# Fitting a nanobody to a bacterial sugar hydrolase

How does a binder cover a surface where acidic side chains sit beside aromatic rings and histidines? Burying nonpolar atoms is generally favorable, but burying a charge costs it the water that stabilizes it. Our target, a bacterial 3-keto-disaccharide hydrolase domain-containing protein, presents this mixture on its strands and loops.

Every structure and binding verdict here comes from computation, not experiment.

Target: MAPSPAKGTGQDRGNSGVFLMDLYEVQVLDCYGNTTYADGMTAAIYGQFPPAVNACRPPGEWQTYDIVFHRPRFETDGKLLAPARMTVFHNGILVHECAVLTGPTAHKARPPYKMHDAKLPISLQDHDHPVRYRSIWLRELE

Starting nanobody: QVQLQESGGGLVQAGGSLRLSCAASGNTSGNRIDGWYRQAPGKEREFVAAIYRVGYTFYADSVKGRFTISRDNAKNTVYLQMNSLKPEDTAVYYCASNDPYYWGQGTQVTVSS

Structure prediction before any mutation:
């Protein structure tokens, strides 16, 4: 991804997001010389865990996320068998190591898991900021 | 750009019901999460309810079982049905969209004892 040159501050600067299964967000934000709440900065698991470091490059430069995602697993009665897990590299730097997600993304809340389909889309959030994406690959793991 | 407009607030006696609406205009194609938040005088804005594009809903513990969030995609409108209202539900209610990047202007809900 490549956020546009800096305009705005905090959450109003190059804001987007990568959603796994349309529910679990890795934050995209221009955090080069821009501060905001830790669990809402770029590469955060939004609203849950800040990244271990701010690995942000200047806006307008291409940056990489590598995300290893394990979907949550549920029993047929909807009981949670295993929570979602996420490992994230930002610009090749490990920022989340097998983090145990608390549930779907929310602002000022940490919803518990609710049973959902095992296959749901990956999506890119549009916040009316000119954020570009390229070289998007997906590989299923066993 | 998305604009959000709340409606349906007002004065109601404890135990009563209100239905809030949040009409969205503009480009809503990027919406993943819509929600309701509230702010009582002298308090910080707090989470009330969320509805996800995939249809899942979540509620704050204080409103669970009494409030229901729903969405009509054809009308680009999110609803909050509030039943069994209590005086502590008195607040300005805000709708929010895109986790939450867009905010409405707010609608006052007052629950008298």
């Amino acid at each position: 991804m490549a956020p546009s040159p800096a305009k705005g501050t905090g959450q109003d600067r190059g804001n987007s997001g990568v959603f796994l299964m349309d529910l679990y967000e890795v934050q995209v934000l221009d955090c080069y010389g821009n501060t905001t709440y830790a669990d809402g900065m770029t590469a955060a698991i939004y609203g849950q865990f800040p990244p271990a470091v701010n690995a942000c490059r200047p806006p307008g430069e291409w940056q990489t996320y590598d995300i290893v995602f394990h979907r949550p697993r549920f029993e047929t009665d909807g009981k949670l068998l295993a929570p979602a897990r996420m490992t994230v590299f930002h610009n090749g730097i490990l920022v989340h190591e097998c983090a145990v997600l608390t549930g779907p993304t929310a602002h000022k809340a940490r919803p518990p898991y609710k049973m959902h389909d095992a296959k749901l889309p990956i999506s890119l959030q549009d916040h009316d900021h000119p954020v570009r994406y390229r070289s998007i690959w997906l590989r299923e793991l066993e | 750009q998305v604009q959000l407009q709340e409606s349906g607030g007002g004065l109601v006696q404890a135990g009563g019901s209100l239905r809030l609406s949040c009409a969205a205009s503009g480009n809503t194609s990027g919406n993943r999460i819509d929600g309701w938040y509230r702010q009582a005088p002298g308090k910080e804005r707090e989470f009330v309810a969320a509805i996800y594009r995939v249809g899942y809903t979540f509620y704050a513990d204080s409103v669970k079982g009494r409030f229901t969030i729903s969405r009509d995609n054809a009308k680009n409108t999110v609803y909050l049905q509030m039943n069994s209202l209590k005086p502590e539900d008195t607040a300005v209610y805000y709708c929010a969209s895109n986790d939450p990047y867009y905010w409405g202007q707010g609608t006052q809900v007052t629950v008298s004892s």

Numbering is sequential along each chain, not by an antibody scheme. Each design mutates the template, the best nanobody so far, in its binding loops (CDRs).

## The acidic patch and its surroundings

Problem: Binder R53 forms a salt bridge with target D22, while N98 hydrogen-bonds to target D126 and H127. What do R53→G and N98→D do?

Solution: Predicted binding is sharply reduced, and no reliable pose emerges. Losing a salt bridge and adding an acid near target D126 could both contribute.

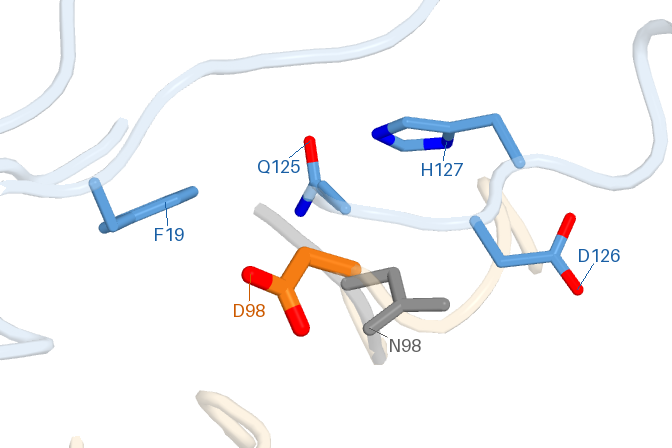
N98→D overlaid on the template's pose, with the old side chain gray, the new one orange, and target F19, Q125, D126 and H127 blue. The close-ups each come from a single predicted structure, whose polar contacts are dashed; the text goes by what most predictions agree on, which may be fewer bonds.

Problem: Binder Y56 lies against target L23 and H116 and bonds to the D117 backbone. What if Y56→R accompanies R53→I, which replaces a partner of target D22?

Solution: The design is far inferior by the score, with no settled placement. The lost charge pair, the lost ring or both may be responsible.

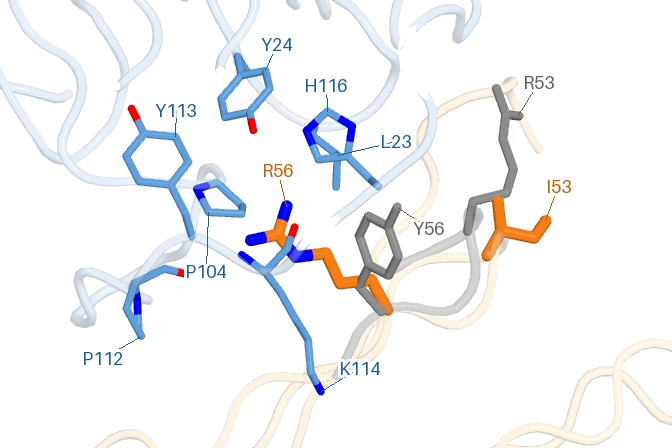
Y56→R and R53→I on the template's pose, with target L23, P104, K114 and H116.

Problem: Binder I33 touches target F19, and Y101 hydrogen-bonds to target D12 and H129. How do I33→R and Y101→E fare?

Solution: Predicted binding is improved, and this becomes the template. R33 keeps target F19, reaches Y46 and A106, and forms a salt bridge with E25, while binder E101 rests on target Q11. Arginine plausibly suits an acid flanked by rings, though neither mutation is tested alone.

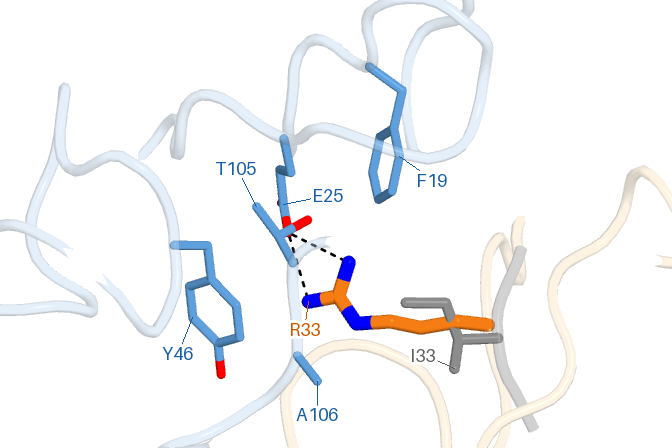
I33→R among target F19, E25, Y46 and A106.

## CDR2 and the neighboring loops

Problem: Binder F58 contacts target L23, P104 and K114, and P100 sits against target H107. What follows from F58→Y and P100→K?

Solution: The pair is predicted to be severely damaging, leaving the pose uncertain. An added hydroxyl or charge may be hard to bury here.

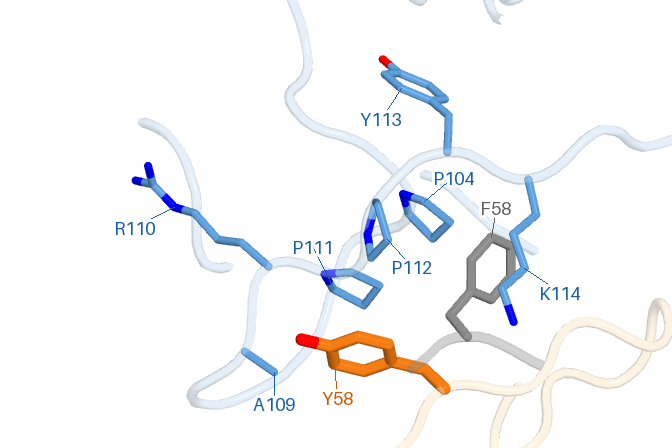
F58→Y beside target P104, P111, P112 and K114.

Problem: Binder T57 hydrogen-bonds to target K114 through both backbone and side chain, and N98 touches target Q125. What about T57→Y with N98→Q?

Solution: Predicted binding is reduced. Y57 keeps only the backbone bond, while Q98 bonds to target H127. That gain may not repay the lost threonine bond and the shifted packing nearby.

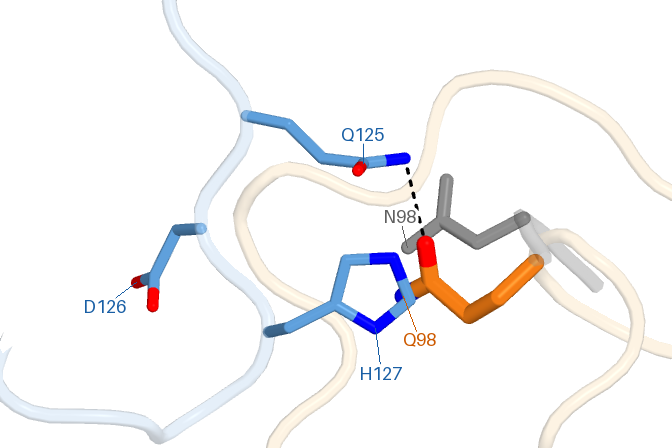
N98→Q with target Q125, D126 and H127.

Problem: Binder S29 grazes target D126, whereas Y56 meets target H116 and L120 and bonds to D117. How does S29→H with Y56→R compare?

Solution: It scores as far inferior and yields no dependable pose. Both designs containing R56 fare badly, which casts suspicion on that arginine without isolating it.

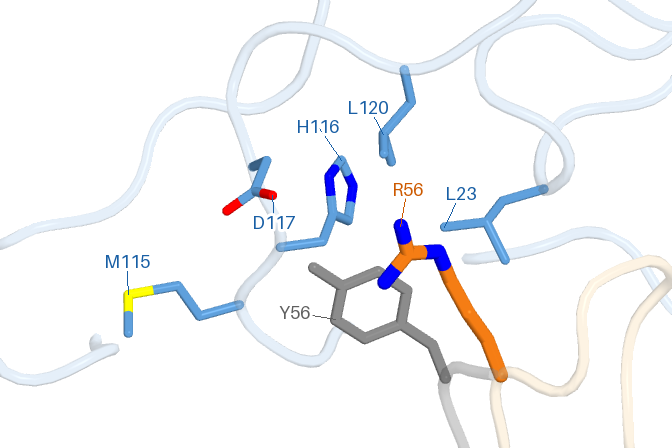
Y56→R near target L23, H116, D117 and L120.

Problem: Binder R32 leans on target F19 and Q125 and pairs with D22. What happens with R32→N plus Y56→V, which replaces the ring beside target H116?

Solution: The result is inferior by the score. N32 keeps target F19 and hydrogen-bonds to D22 and S123, but V56 hardly reaches target L23 and H116. Valine may be too short to stand in for tyrosine.

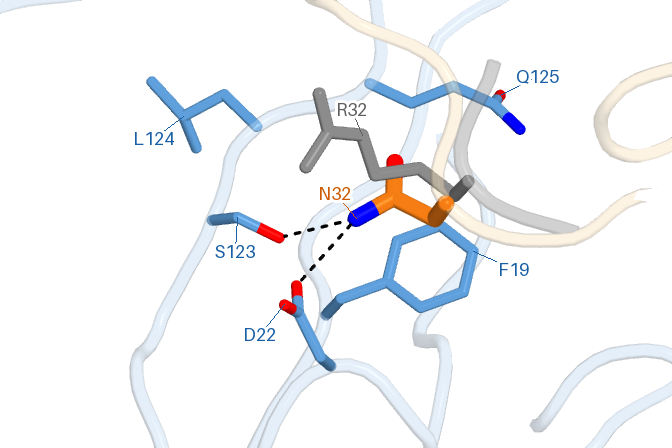
R32→N facing target F19, D22 and S123.

Problem: Binder Y52 and F58 both contact target L23 and P104, and Y52 bonds to the target's T105 backbone. Where do Y52→A and F58→R lead?

Solution: Predicted binding is greatly reduced, with no convincing complex. Removing both rings probably uncovers a nonpolar patch.

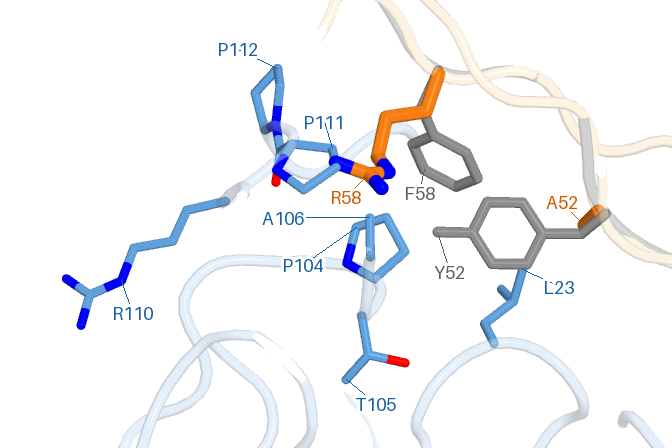
F58→R and Y52→A on the template's pose, with target L23, P104, T105 and P111.

Problem: Binder R33 bridges to target E25, and F58 covers target P104. What is the effect of R33→G with F58→R?

Solution: They are predicted to be highly damaging, and the placement is unresolved. Glycine cannot supply arginine's reach or charge, although R58 could also explain the drop.

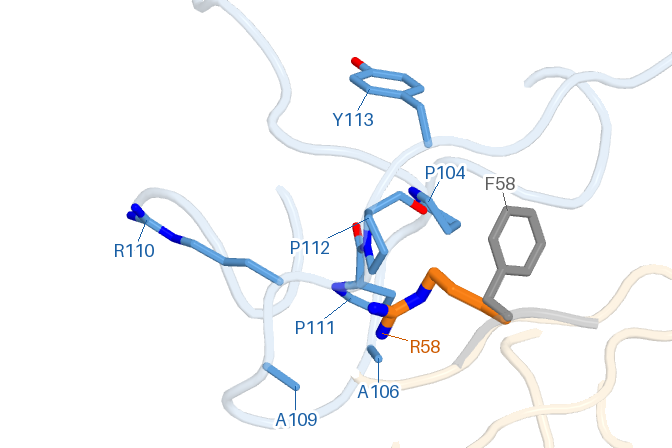
F58→R on the template's pose, near target P104, R110 and P111.

## The CDR3 edge and the central contacts

Problem: Binder E101 touches target Q11, and Y102 touches target H127. What changes with E101→L and Y102→I?

Solution: Predicted binding is essentially unchanged, so the template stays. L101 only brushes target H127, I102 finds no lasting partner, and binder Q1 loses its bond to target D128. These edge contacts appear to matter little.

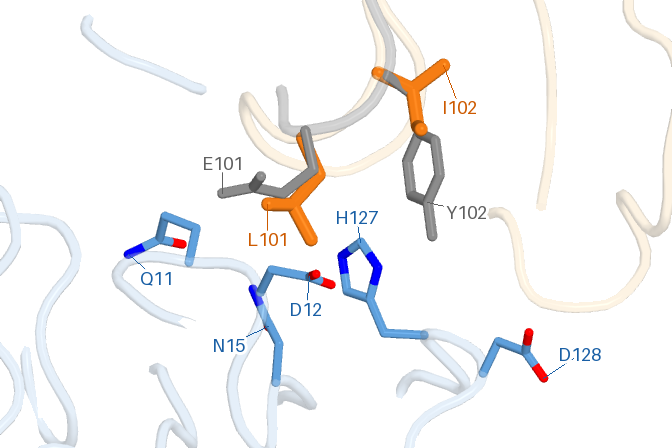
E101→L and Y102→I with target Q11, D12, H127 and D128.

Problem: Binder Y52 covers target L23 and P104, while E101 meets target Q11. How do Y52→D and E101→K perform?

Solution: The score marks them far inferior, without a trustworthy pose. Since position 101 accepts leucine, an acid against the nonpolar patch seems the likelier cause, but the lysine may contribute.

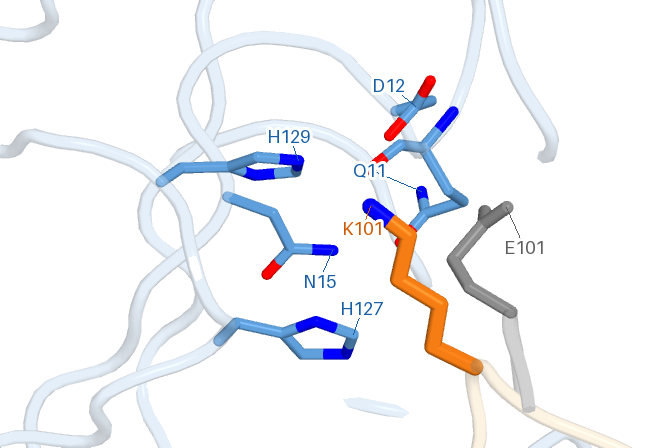
E101→K on the template's pose, near target Q11, D12 and H129.

Problem: Binder R33 pairs with target E25, and Y56 bonds to target D117. What comes of R33→Y and Y56→T?

Solution: Predicted binding is much reduced, and no clear pose forms. Tyrosine cannot balance the charge of target E25, and threonine probably covers less surface than a ring.

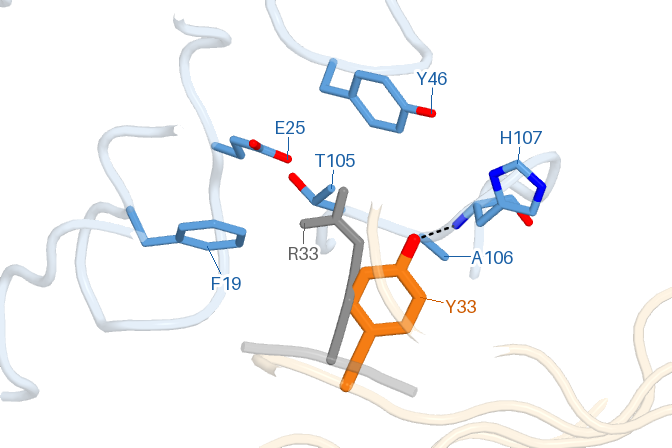
R33→Y among target F19, E25, Y46 and H107.

Problem: Binder Y52 bonds to the target's T105 backbone, and P100 rests on target H107. What do Y52→M and P100→R bring?

Solution: This design is predicted to be very damaging to binding, with its pose in doubt. Methionine lacks the bonding hydroxyl, and arginine may crowd the space that proline fills.

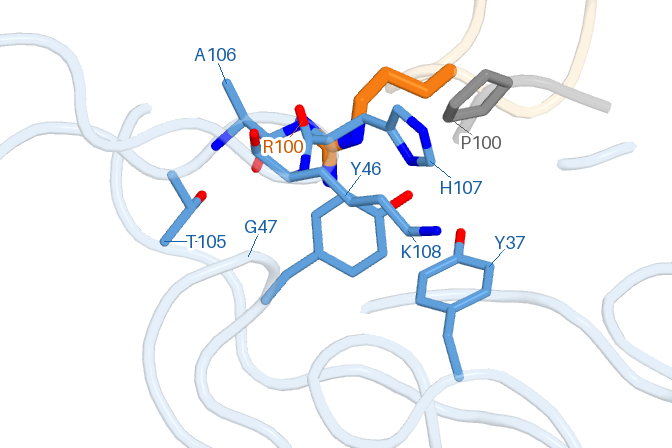
P100→R on the template's pose, beside target Y46, H107 and K108.

Problem: Binder V54 fits against target D22 and P121, while R33 reaches target E25. What is the verdict on R33→S with V54→W?

Solution: It is far inferior by the score and has no credible placement. Serine gives up the salt bridge, and tryptophan may be too bulky.

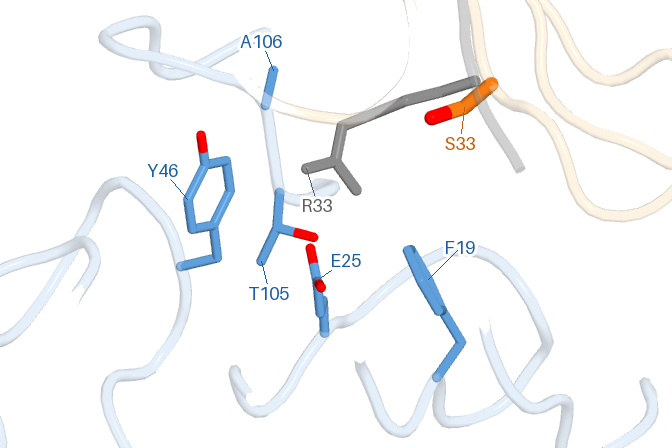
R33→S with target F19, E25 and Y46.

## Where CDR1 and CDR3 meet the target's acids

Problem: Binder R32 pairs with target D22. Binder D99 bonds to target N15 and H127, touches Y46 and lies near E25. How do R32→I and D99→G fare?

Solution: The pair is predicted to be advantageous and joins the template. I32 nestles against target F19, D22 and S123, while G99 makes little contact. Binder N27 and R53 gain bonds to target D126 and S123, respectively. Relieving repulsion from target E25 is a plausible reason, and R53 may make a second partner for target D22 unnecessary.

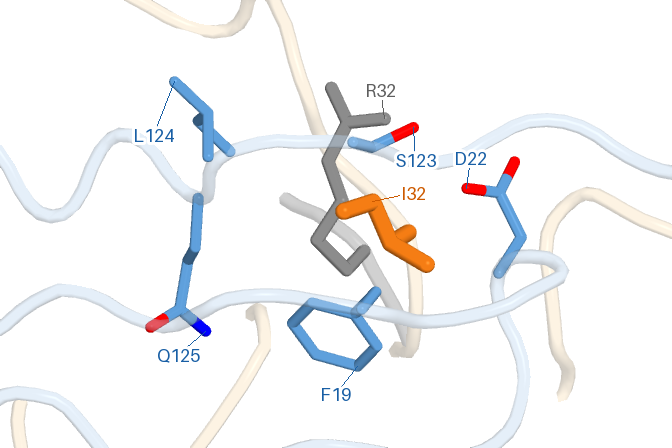
R32→I against target F19, D22, S123 and Q125.

Problem: Binder N27 hydrogen-bonds to target D126, and Y102 contacts target H127 and D128. What results from N27→R and Y102→P?

Solution: Predicted binding is improved, and both mutations are kept. R27 forms a salt bridge with target D128, while P102 just skims target D12. Binder V2, I32 and N98 gain contacts with target D128, Q125 and D126, respectively. The new charge pair may help, as may a stiffer CDR3.

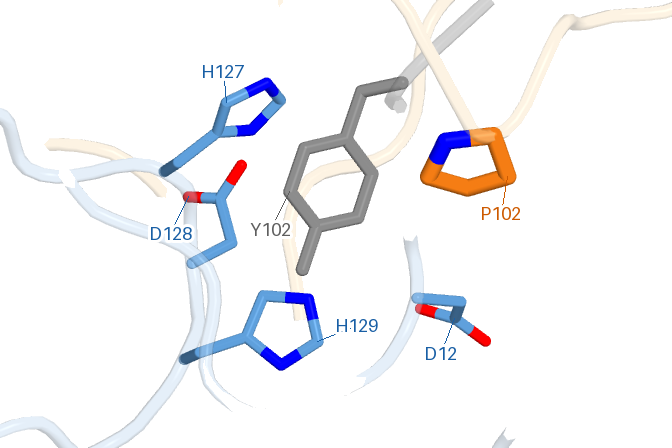
Y102→P near target D12, H127, D128 and H129.

## The whole interface

The best design carries N27→R, R32→I, I33→R, D99→G, Y101→E and Y102→P. It is far superior to the start by the score, and its interface is modelled with confidence.

Final nanobody: QVQLQESGGGLVQAGGSLRLSCAASGRTSGNIRDGWYRQAPGKEREFVAAIYRVGYTFYADSVKGRFTISRDNAKNTVYLQMNSLKPEDTAVYYCASNGPEPWGQGTQVTVSS

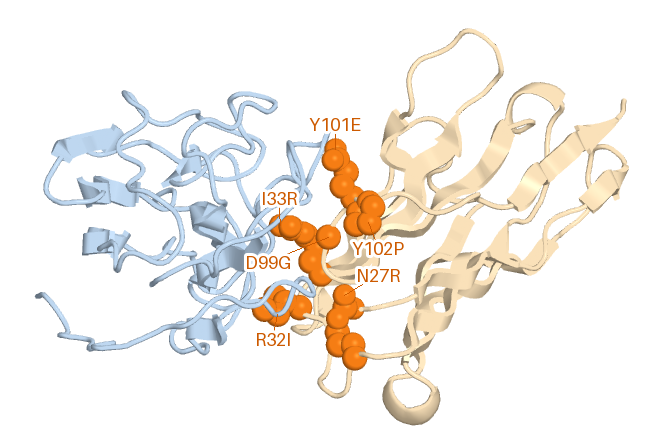
The final complex, with the target pale blue, the binder pale orange and the mutated side chains as orange spheres.

What does this target want? Mutations come in pairs, so preferences at single positions are inferences. The predictions favor arginines that meet the target's acids: binder R33 at E25, R53 at D22 and R27 at D128. Every design that gives up R33 or R53 falls far behind. Position 32 can be nonpolar, lying against target F19.

They also favor aromatic binder residues Y52, Y56 and F58 over target L23 and the proline-rich loop, with a compact V54 alongside. Binder P100 meets target H107, as do the nanobody's framework residues Y37 and W103, which are never varied. Positions 101 and 102 appear more forgiving.

The predictions argue against shrinking or charging the CDR2 rings, putting a long basic side chain at position 100, or leaving an acid at 99 beside target E25. Positive charge seems useful where a target acid is within reach.